Side-chain swaps in a minibinder against a Solibacillus peptidylprolyl isomerase

The binder covers a patch of strands and adjoining loops on its target, a peptidylprolyl isomerase from an unclassified Solibacillus. Aromatic and aliphatic side chains lie along the strands, with charged ones in the loops.

The target sequence, possibly one domain of the protein, is: MRRILFLGLLTLFLLTGCNSSTLSFSEIENVPKNVQSTINTDNTLQLIYKDENSYYVVFHSSGIVTGNVVFTDRTLTIQFEVQDEDKHPLKQHVYILERDPVQEMIAVTVNGKSTHFDNFTTGL

The 63-residue starting binder is: SEEEEKKLEKIKKFLKKEQEKMNKNFNFKPKGGDYAYLNLDDFIEFIKKIKEKREKKLEKLLQ

A model of the two together, with the target as the first chain:
């Protein structure tokens, strides 16, 4: 009885776990004051530690920005698509990235071009 | 209040200096120098080491 219940619970967990993703990437408008104080407009792409599975990502652009994230091959790739670059005032975009620990690596592209973080904030 | 005020100012200055160091972030370098693919486990480990150092320094200031 206990072995059958345990195996049954484990099987159900595996099925639901396979369909569950904690990955999310959402732009926020209300930036906490302690986060805002770490942001510098001279930095194009900043990673801010919130906790092990949650980060702020800051992107500055003078275009219209659409952000997306995909997970392949242990890598989270943040994909920024920028239209009308240099035709708008420089704007701060702040995102919250939530990840699963198996998602070990992060990379960023801007219009398909590999772009690296130029600032890291390691505490708030 | 006189000694407590000096102690508080010392802690405040320490915290400000540590925050400025983290904001500039010249101390974190991805293993192998590959900035295009950042390993988050390495970043977390670096942060844990920084927090441990800060905690020890703060404990000394509070003594």
């Amino acid at each position: 009885m206990r072995r059958i219940l345990f195996l049954g619970l484990l099987t159900l967990f595996l099925l639901t776990g396979c369909n569950s993703s904690t990955l999310s990437f959402s732009e926020i408008e209300n930036v906490p004051k302690n986060v805002q104080s770490t942001i510098n407009t001279d930095n194009t792409l900043q990673l801010i530690y919130k906790d092990e599975n949650s980060y702020y990502v800051v992107f500055h652009s003078s275009g219209i920005v659409t952000g997306n994230v995909v997970f392949t091959d242990r890598t989270l790739t943040i994909q920024f698509e920028v239209q009308d670059e240099d035709k708008h005032p420089l704007k701060q975009h702040v995102y919250i990235l939530e990840r699963d620990p198996v998602q070990e690596m992060i990379a960023v592209t801007v219009n398909g071009k590999s772009t690296h973080f130029d600032n890291f904030t390691t505490g708030l | 209040s006189e000694e407590e005020e000096k102690k508080l100012e010392k802690i405040k200055k320490f915290l400000k200096k540590e925050q400025e160091k983290m904001n500039k972030n010249f101390n974190f370098k991805p293993k192998g120098g590959d900035y295009a693919y950042l390993n988050l486990d390495d970043f977390i480990e670096f942060i844990k080491k920084i927090k441990e150092k800060r905690e020890k320094k703060l404990e000394k200031l509070l003594q």

Every structure here, like every gain, loss or lack of change, is a computational estimate rather than a measurement.

The binder's first helix sets M22 against target T122 and F28 against target F120. In the following loop, L38 shares a backbone hydrogen bond with target I106. The second helix brings L40 to target Y55, R99 and I106, and F43 to target L47, Y49, Y55, F120 and T122. Swaps are always in the binder, and each variant is built on and compared with the reference, the best design so far.

The first variant, N25T+Y35D+N39F+L40W, leaves predicted binding about unchanged. Tryptophan keeps leucine's contacts and extends to target L97, Q103 and M105, while D35 largely lets go of target H116. Broader contact at position 40 brings no net benefit in this combination, and the starting design remains the reference.

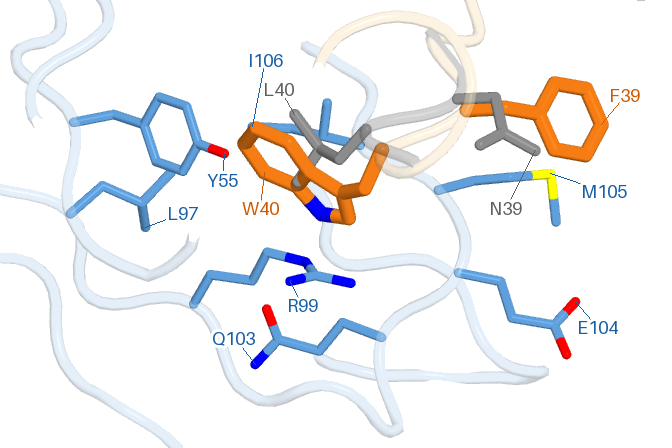
L40W and N39F, with old side chains in gray and new ones in orange, are shown by target Y55, L97, R99 and M105 in blue. The close-ups each come from a single predicted structure, whose polar contacts are dashed; the text follows the consensus of the predictions, so the two can differ.

K24A+F28V+F43R is predicted to diminish binding greatly. The binder can no longer be placed reliably. A likely cause is arginine's charge in the largely hydrophobic site of F43, though F28V also removes a ring that lay against target F120.

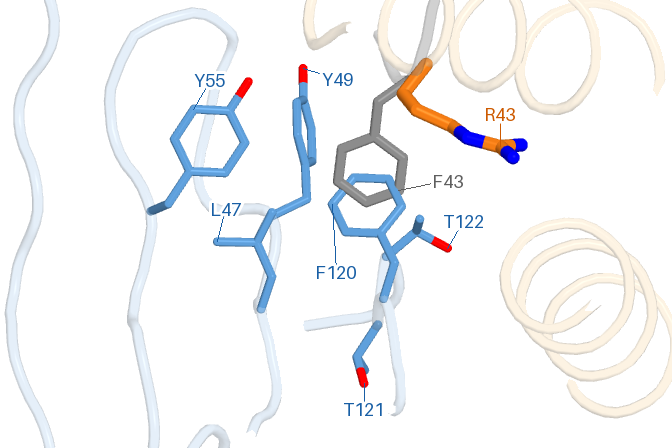
F43R is shown with target L47, Y49, Y55 and F120.

Y37F+I44V scores about level with the reference and is not kept. F37 meets target T75 and A107 as tyrosine did, so the hydroxyl seems dispensable. V44 adds contact with target Y49 and Y55, to no net advantage.

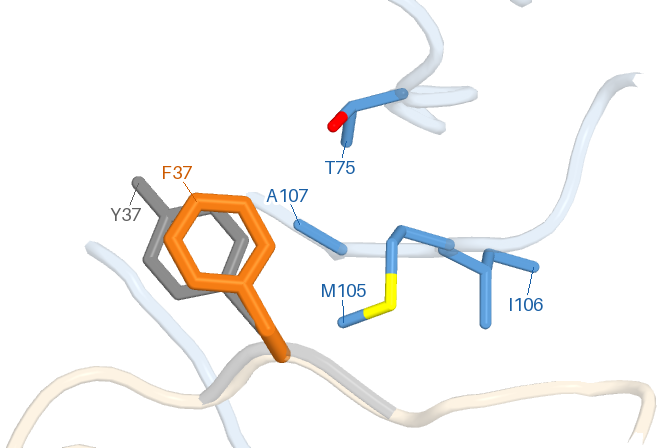
Y37F is shown with target T75 and A107.

By the score, Y37R+L38E+D41E+F43A is far inferior. No dependable complex emerges. L38E puts a carboxylate where leucine nestled against target I106, F117 and F120, and F43A strips away an aromatic ring. Either could undo the hydrophobic packing.

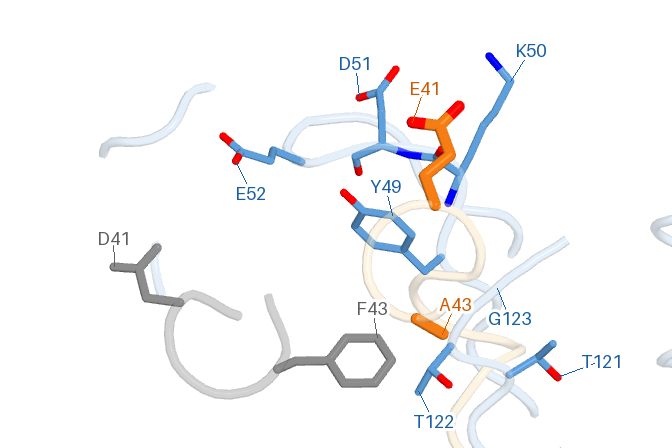
F43A and D41E, laid onto the reference pose, appear with target Y49, E52 and T122.

L38I+L40M+F43A+F46E is predicted to diminish binding, and its placement is uncertain. The first two swaps stay hydrophobic, so suspicion falls more on the loss of two rings from the second helix, F43 and F46, which both touched target T122.

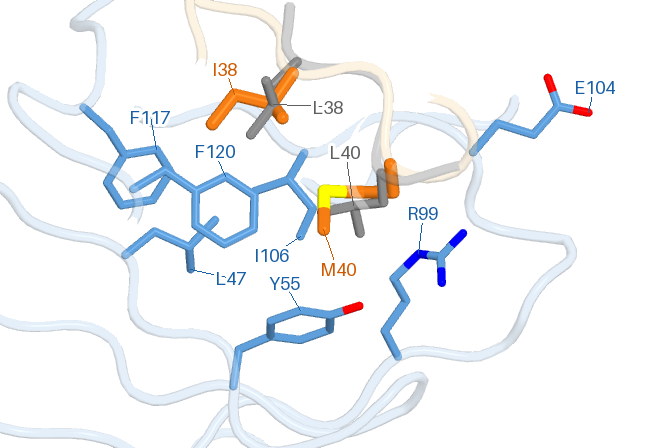
L40M and L38I are shown with target Y55, R99, I106 and F120.

Next, M22F+A36K+Y37F+D41E is far inferior by the score, with no trustworthy bound arrangement. Y37F was tolerated earlier. That leaves extra bulk near target T122, a new charge in the loop and a longer acid near target E104 as candidates that the contacts cannot separate.

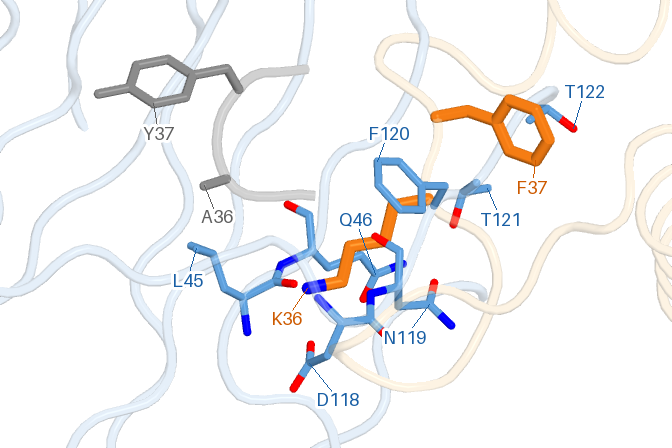
Y37F and A36K, laid onto the reference pose, appear with target L45, Q46, N119 and F120.

Y35M+I44M makes little predicted difference, so the reference stands. Position 35 trades target H116 for T109 and S114, and M44 reaches target Y49. At target F120, binder M22 gains contact as F28 loses it, suggesting a roughly even exchange.

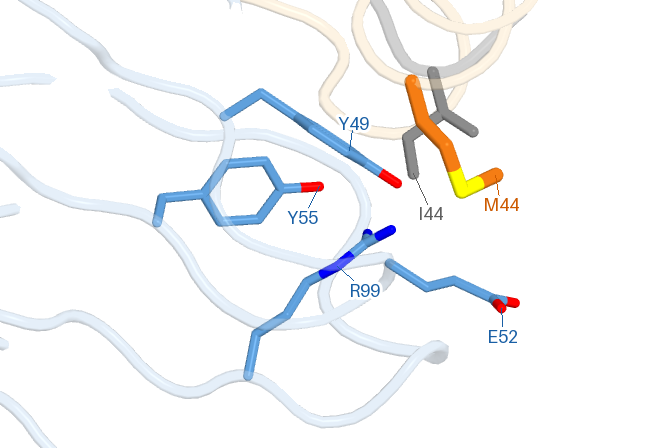
I44M is shown with target Y49, E52 and Y55.

M22E+Y37F+L40D is predicted to diminish binding sharply. Acids replace two hydrophobic side chains, one against target T122 and the other against target Y55 and I106. No reliable structure shows the result, but the cost of drawing carboxylates out of water is a plausible reason.

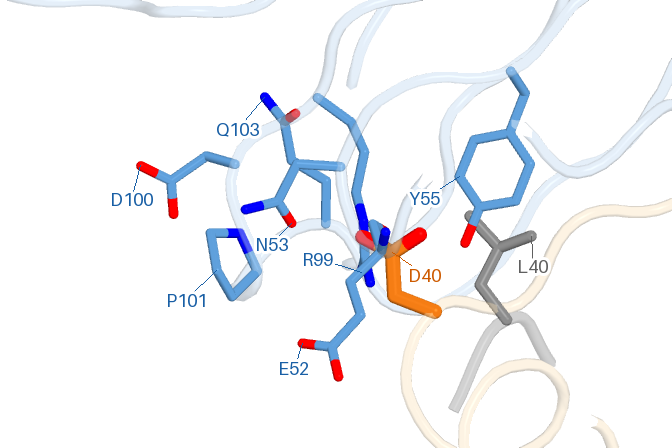
L40D, laid onto the reference pose, appears with target Y55, R99 and Q103.

The pair N23H+L38S is far inferior by the score and finds no well-defined position. Serine is probably too small and polar to replace leucine against target I106, F117 and F120. The swap at N23, which touched target T38, may also contribute.

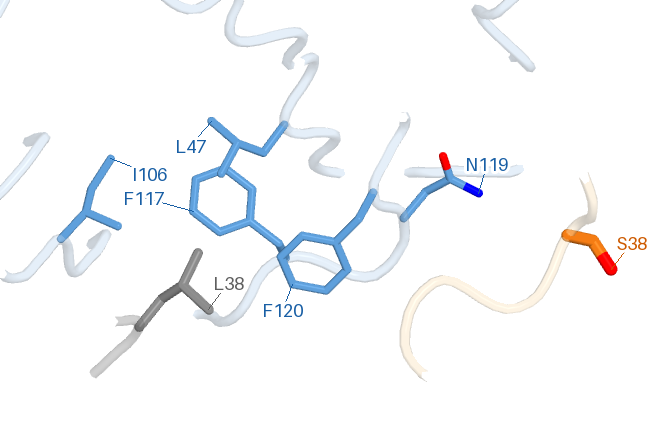
L38S, laid onto the reference pose, appears with target I106, F117 and F120.

With N27Q+Y37A, predicted binding holds about steady and the reference stays. Position 27 makes no lasting target contact before or after. Alanine at 37 gives up target T75 and A107 and touches M105 instead, suggesting that the ring is unnecessary.

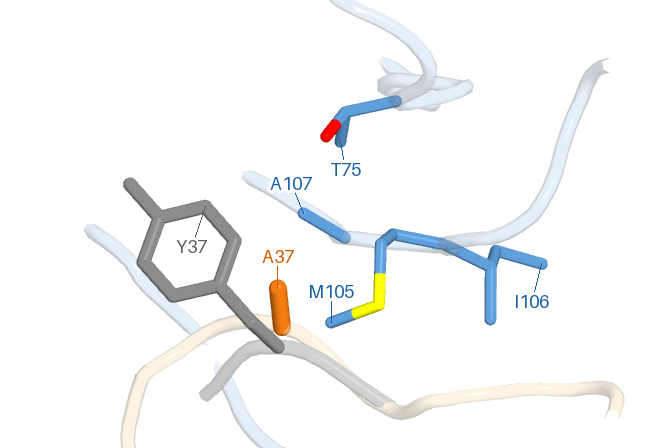
Y37A is shown with target T75, M105 and A107.

F28L+F43E+I44N is predicted to diminish binding by a wide margin. Its bound geometry is unresolved. Glutamate would be a poor substitute for F43 among the target's aromatic rings, although the swaps beside target F120 and E52, at binder positions 28 and 44, may share the blame.

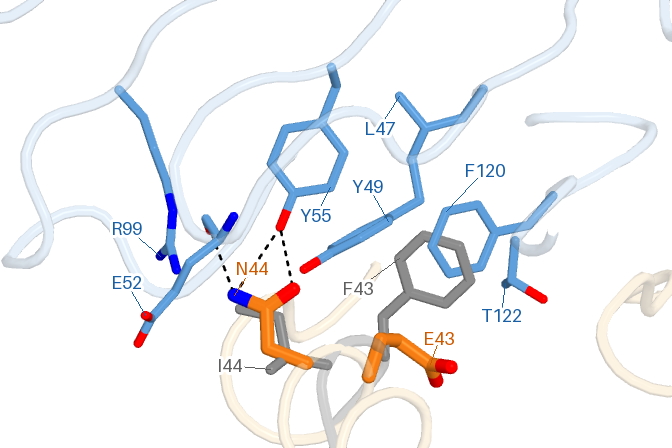
F43E and I44N are shown with target Y49, E52, Y55 and F120.

L40M+D41S is about even by the score and is set aside. Methionine preserves leucine's packing and its backbone hydrogen bond to target E104. Serine removes a like charge near that glutamate, but any relief may be offset as binder F43, F46 and I47 lose target T122.

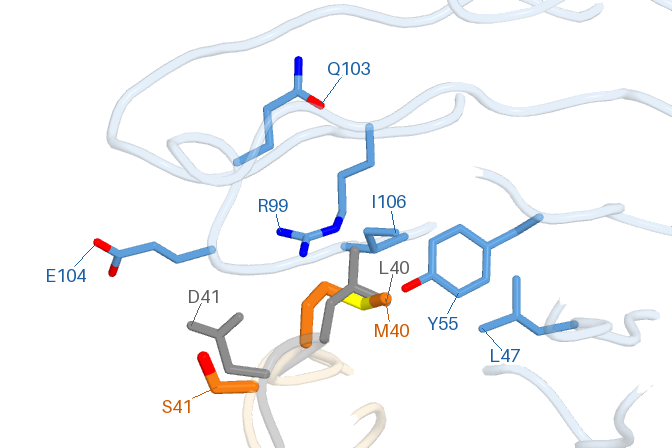
L40M and D41S are shown with target Y55, R99, E104 and I106.

By the score, L38K+K51Q is far inferior, and the binder's position becomes uncertain. K51 only grazed target Y49, so the likelier cause is lysine's charge at 38, facing the hydrophobic target residues I106, F117 and F120. This fits the glutamate and serine variants there.

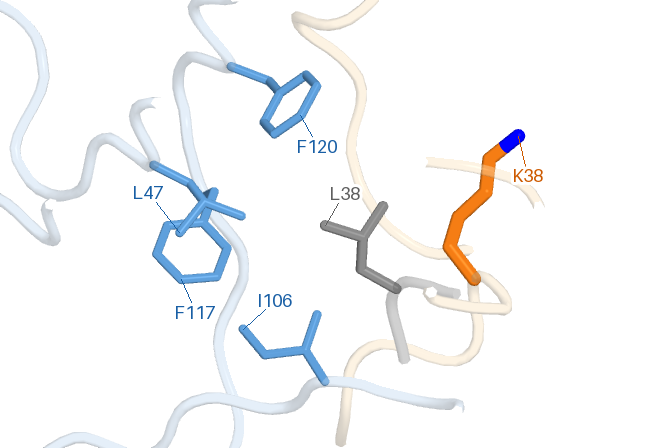
L38K is shown with target L47, I106, F117 and F120.

N27Q+P30Q is predicted to boost binding greatly and becomes the reference. Neither original residue, both in the first helix, held a steady target contact. Now Q27 hydrogen-bonds to the backbone of target D118, and Q30 to that of target F117. Both lie against target F120, which binder F28 leaves, and Q30 also meets target H116. Glutamine's long amide suits exposed backbone, and removing proline may steady the helix. Since N27Q brought no gain alongside Y37A, the benefit probably needs P30Q, alone or in partnership.

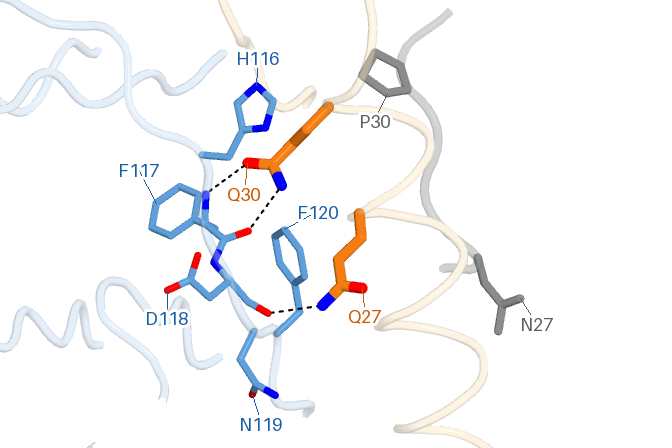
P30Q and N27Q, with the old binder laid onto the new pose, appear with target H116, F117, D118 and F120.

Against this new reference, F26M+Q30A+A36F+N39S is inferior by the score and is dropped. Alanine loses the hydrogen bond and packing of Q30, a plausible cause. However, M26 also leaves target F120 and S39 loosens from target M105, while F36 adds packing against target S114, so no single swap can be blamed.

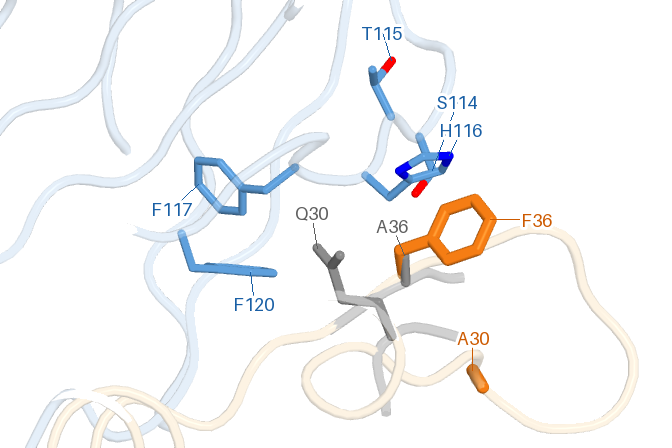
A36F and Q30A are shown with target S114, H116, F117 and F120.

N23L+N39H+F43M+K48Y is predicted to diminish binding severely, leaving no credible complex. Leucine's side chain cannot make the hydrogen bond that N23 now forms with the backbone of target F120, and tyrosine cannot replace the salt bridge from K48 to target E52. Methionine may also fill the site of F43 less well than a flat ring.

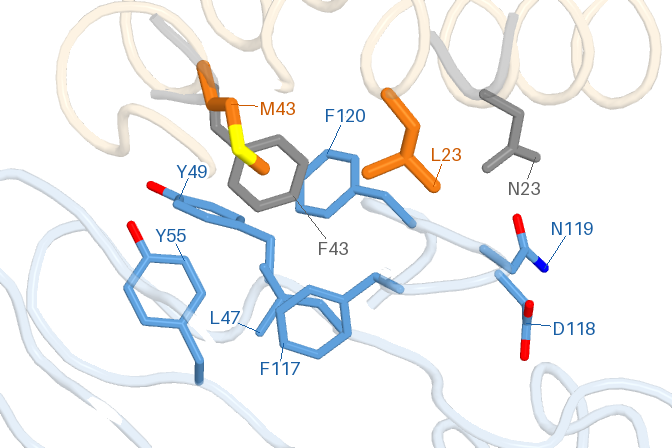
F43M and N23L are shown with target L47, Y49, Y55 and F120.

Y35G+L38I+N39S+I44S is superior by the score, and all four swaps carry forward. Glycine gives up tyrosine's packing but gains a backbone hydrogen bond with target F117, perhaps because the loop bends more freely. I38 keeps the backbone bond to target I106 and packs against target I106, F117 and F120. Both serines make only light contact. Which swap matters most is unresolved.

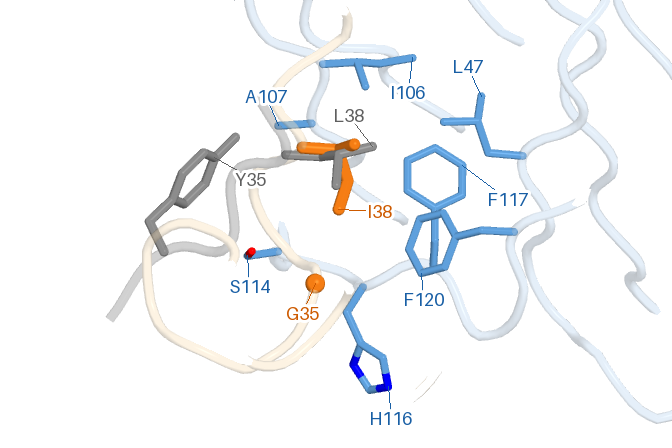
L38I and Y35G are shown with target I106, S114, F117 and F120.

Q19I+F26M+Y37A is predicted to boost binding and becomes the reference. Where Q19 had no lasting contact, isoleucine rests against target T121 and T122. M26 keeps phenylalanine's contact with target F120, and position 37 shifts from target A107 to M105. The added packing on the first helix may outweigh the contacts that binder G35 and I38 lose with target F117, though no swap is tested alone.

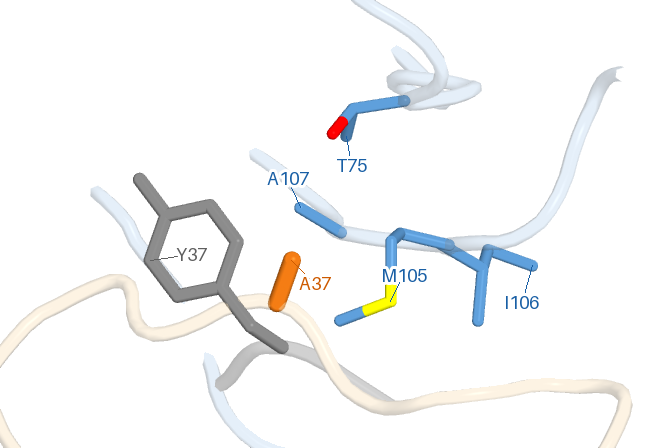
Y37A is shown with target M105, I106 and A107.

This last variant is the best overall, far superior to the start by the score, and its modelled interface is confident. It carries Q19I+F26M+N27Q+P30Q+Y35G+Y37A+L38I+N39S+I44S.

Its sequence is: SEEEEKKLEKIKKFLKKEIEKMNKNMQFKQKGGDGAAISLDDFSEFIKKIKEKREKKLEKLLQ

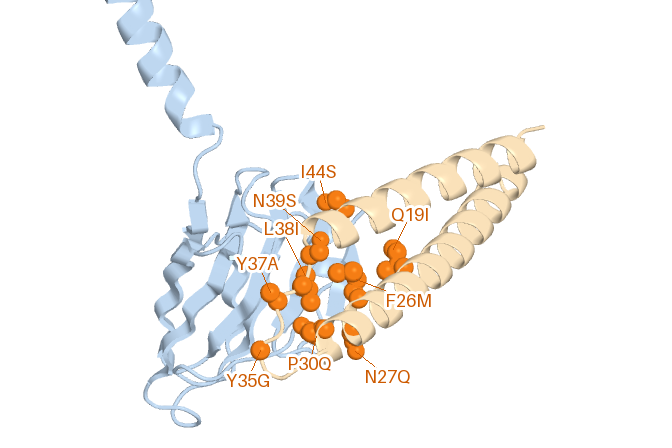
The final complex shows the target in pale blue and the binder in pale orange, with side chains that differ from the start as orange spheres.

For this target, the predictions favor a hydrophobic center on the binder: leucine or isoleucine at 38, a sizeable nonpolar residue at 40, and phenylalanine at 43. These cover target L47, Y49, Y55, I106 and F120, while the backbones of 38 and 40 pair with target I106 and E104. Along the first helix, they favor the amides N23, Q27 and Q30, which bond to the target backbone at F120, D118 and F117, with nonpolar packing from I19, M22 and M26. Binder positions 35, 37, 39 and 44 appear permissive and accept small side chains.

The predictions weigh against charged or small polar residues at 38, an acid at 40, and loss of the ring at 43. Every variant combines several swaps, so the repeated patterns at 38 and 43 are firmer guides than the single case at 40.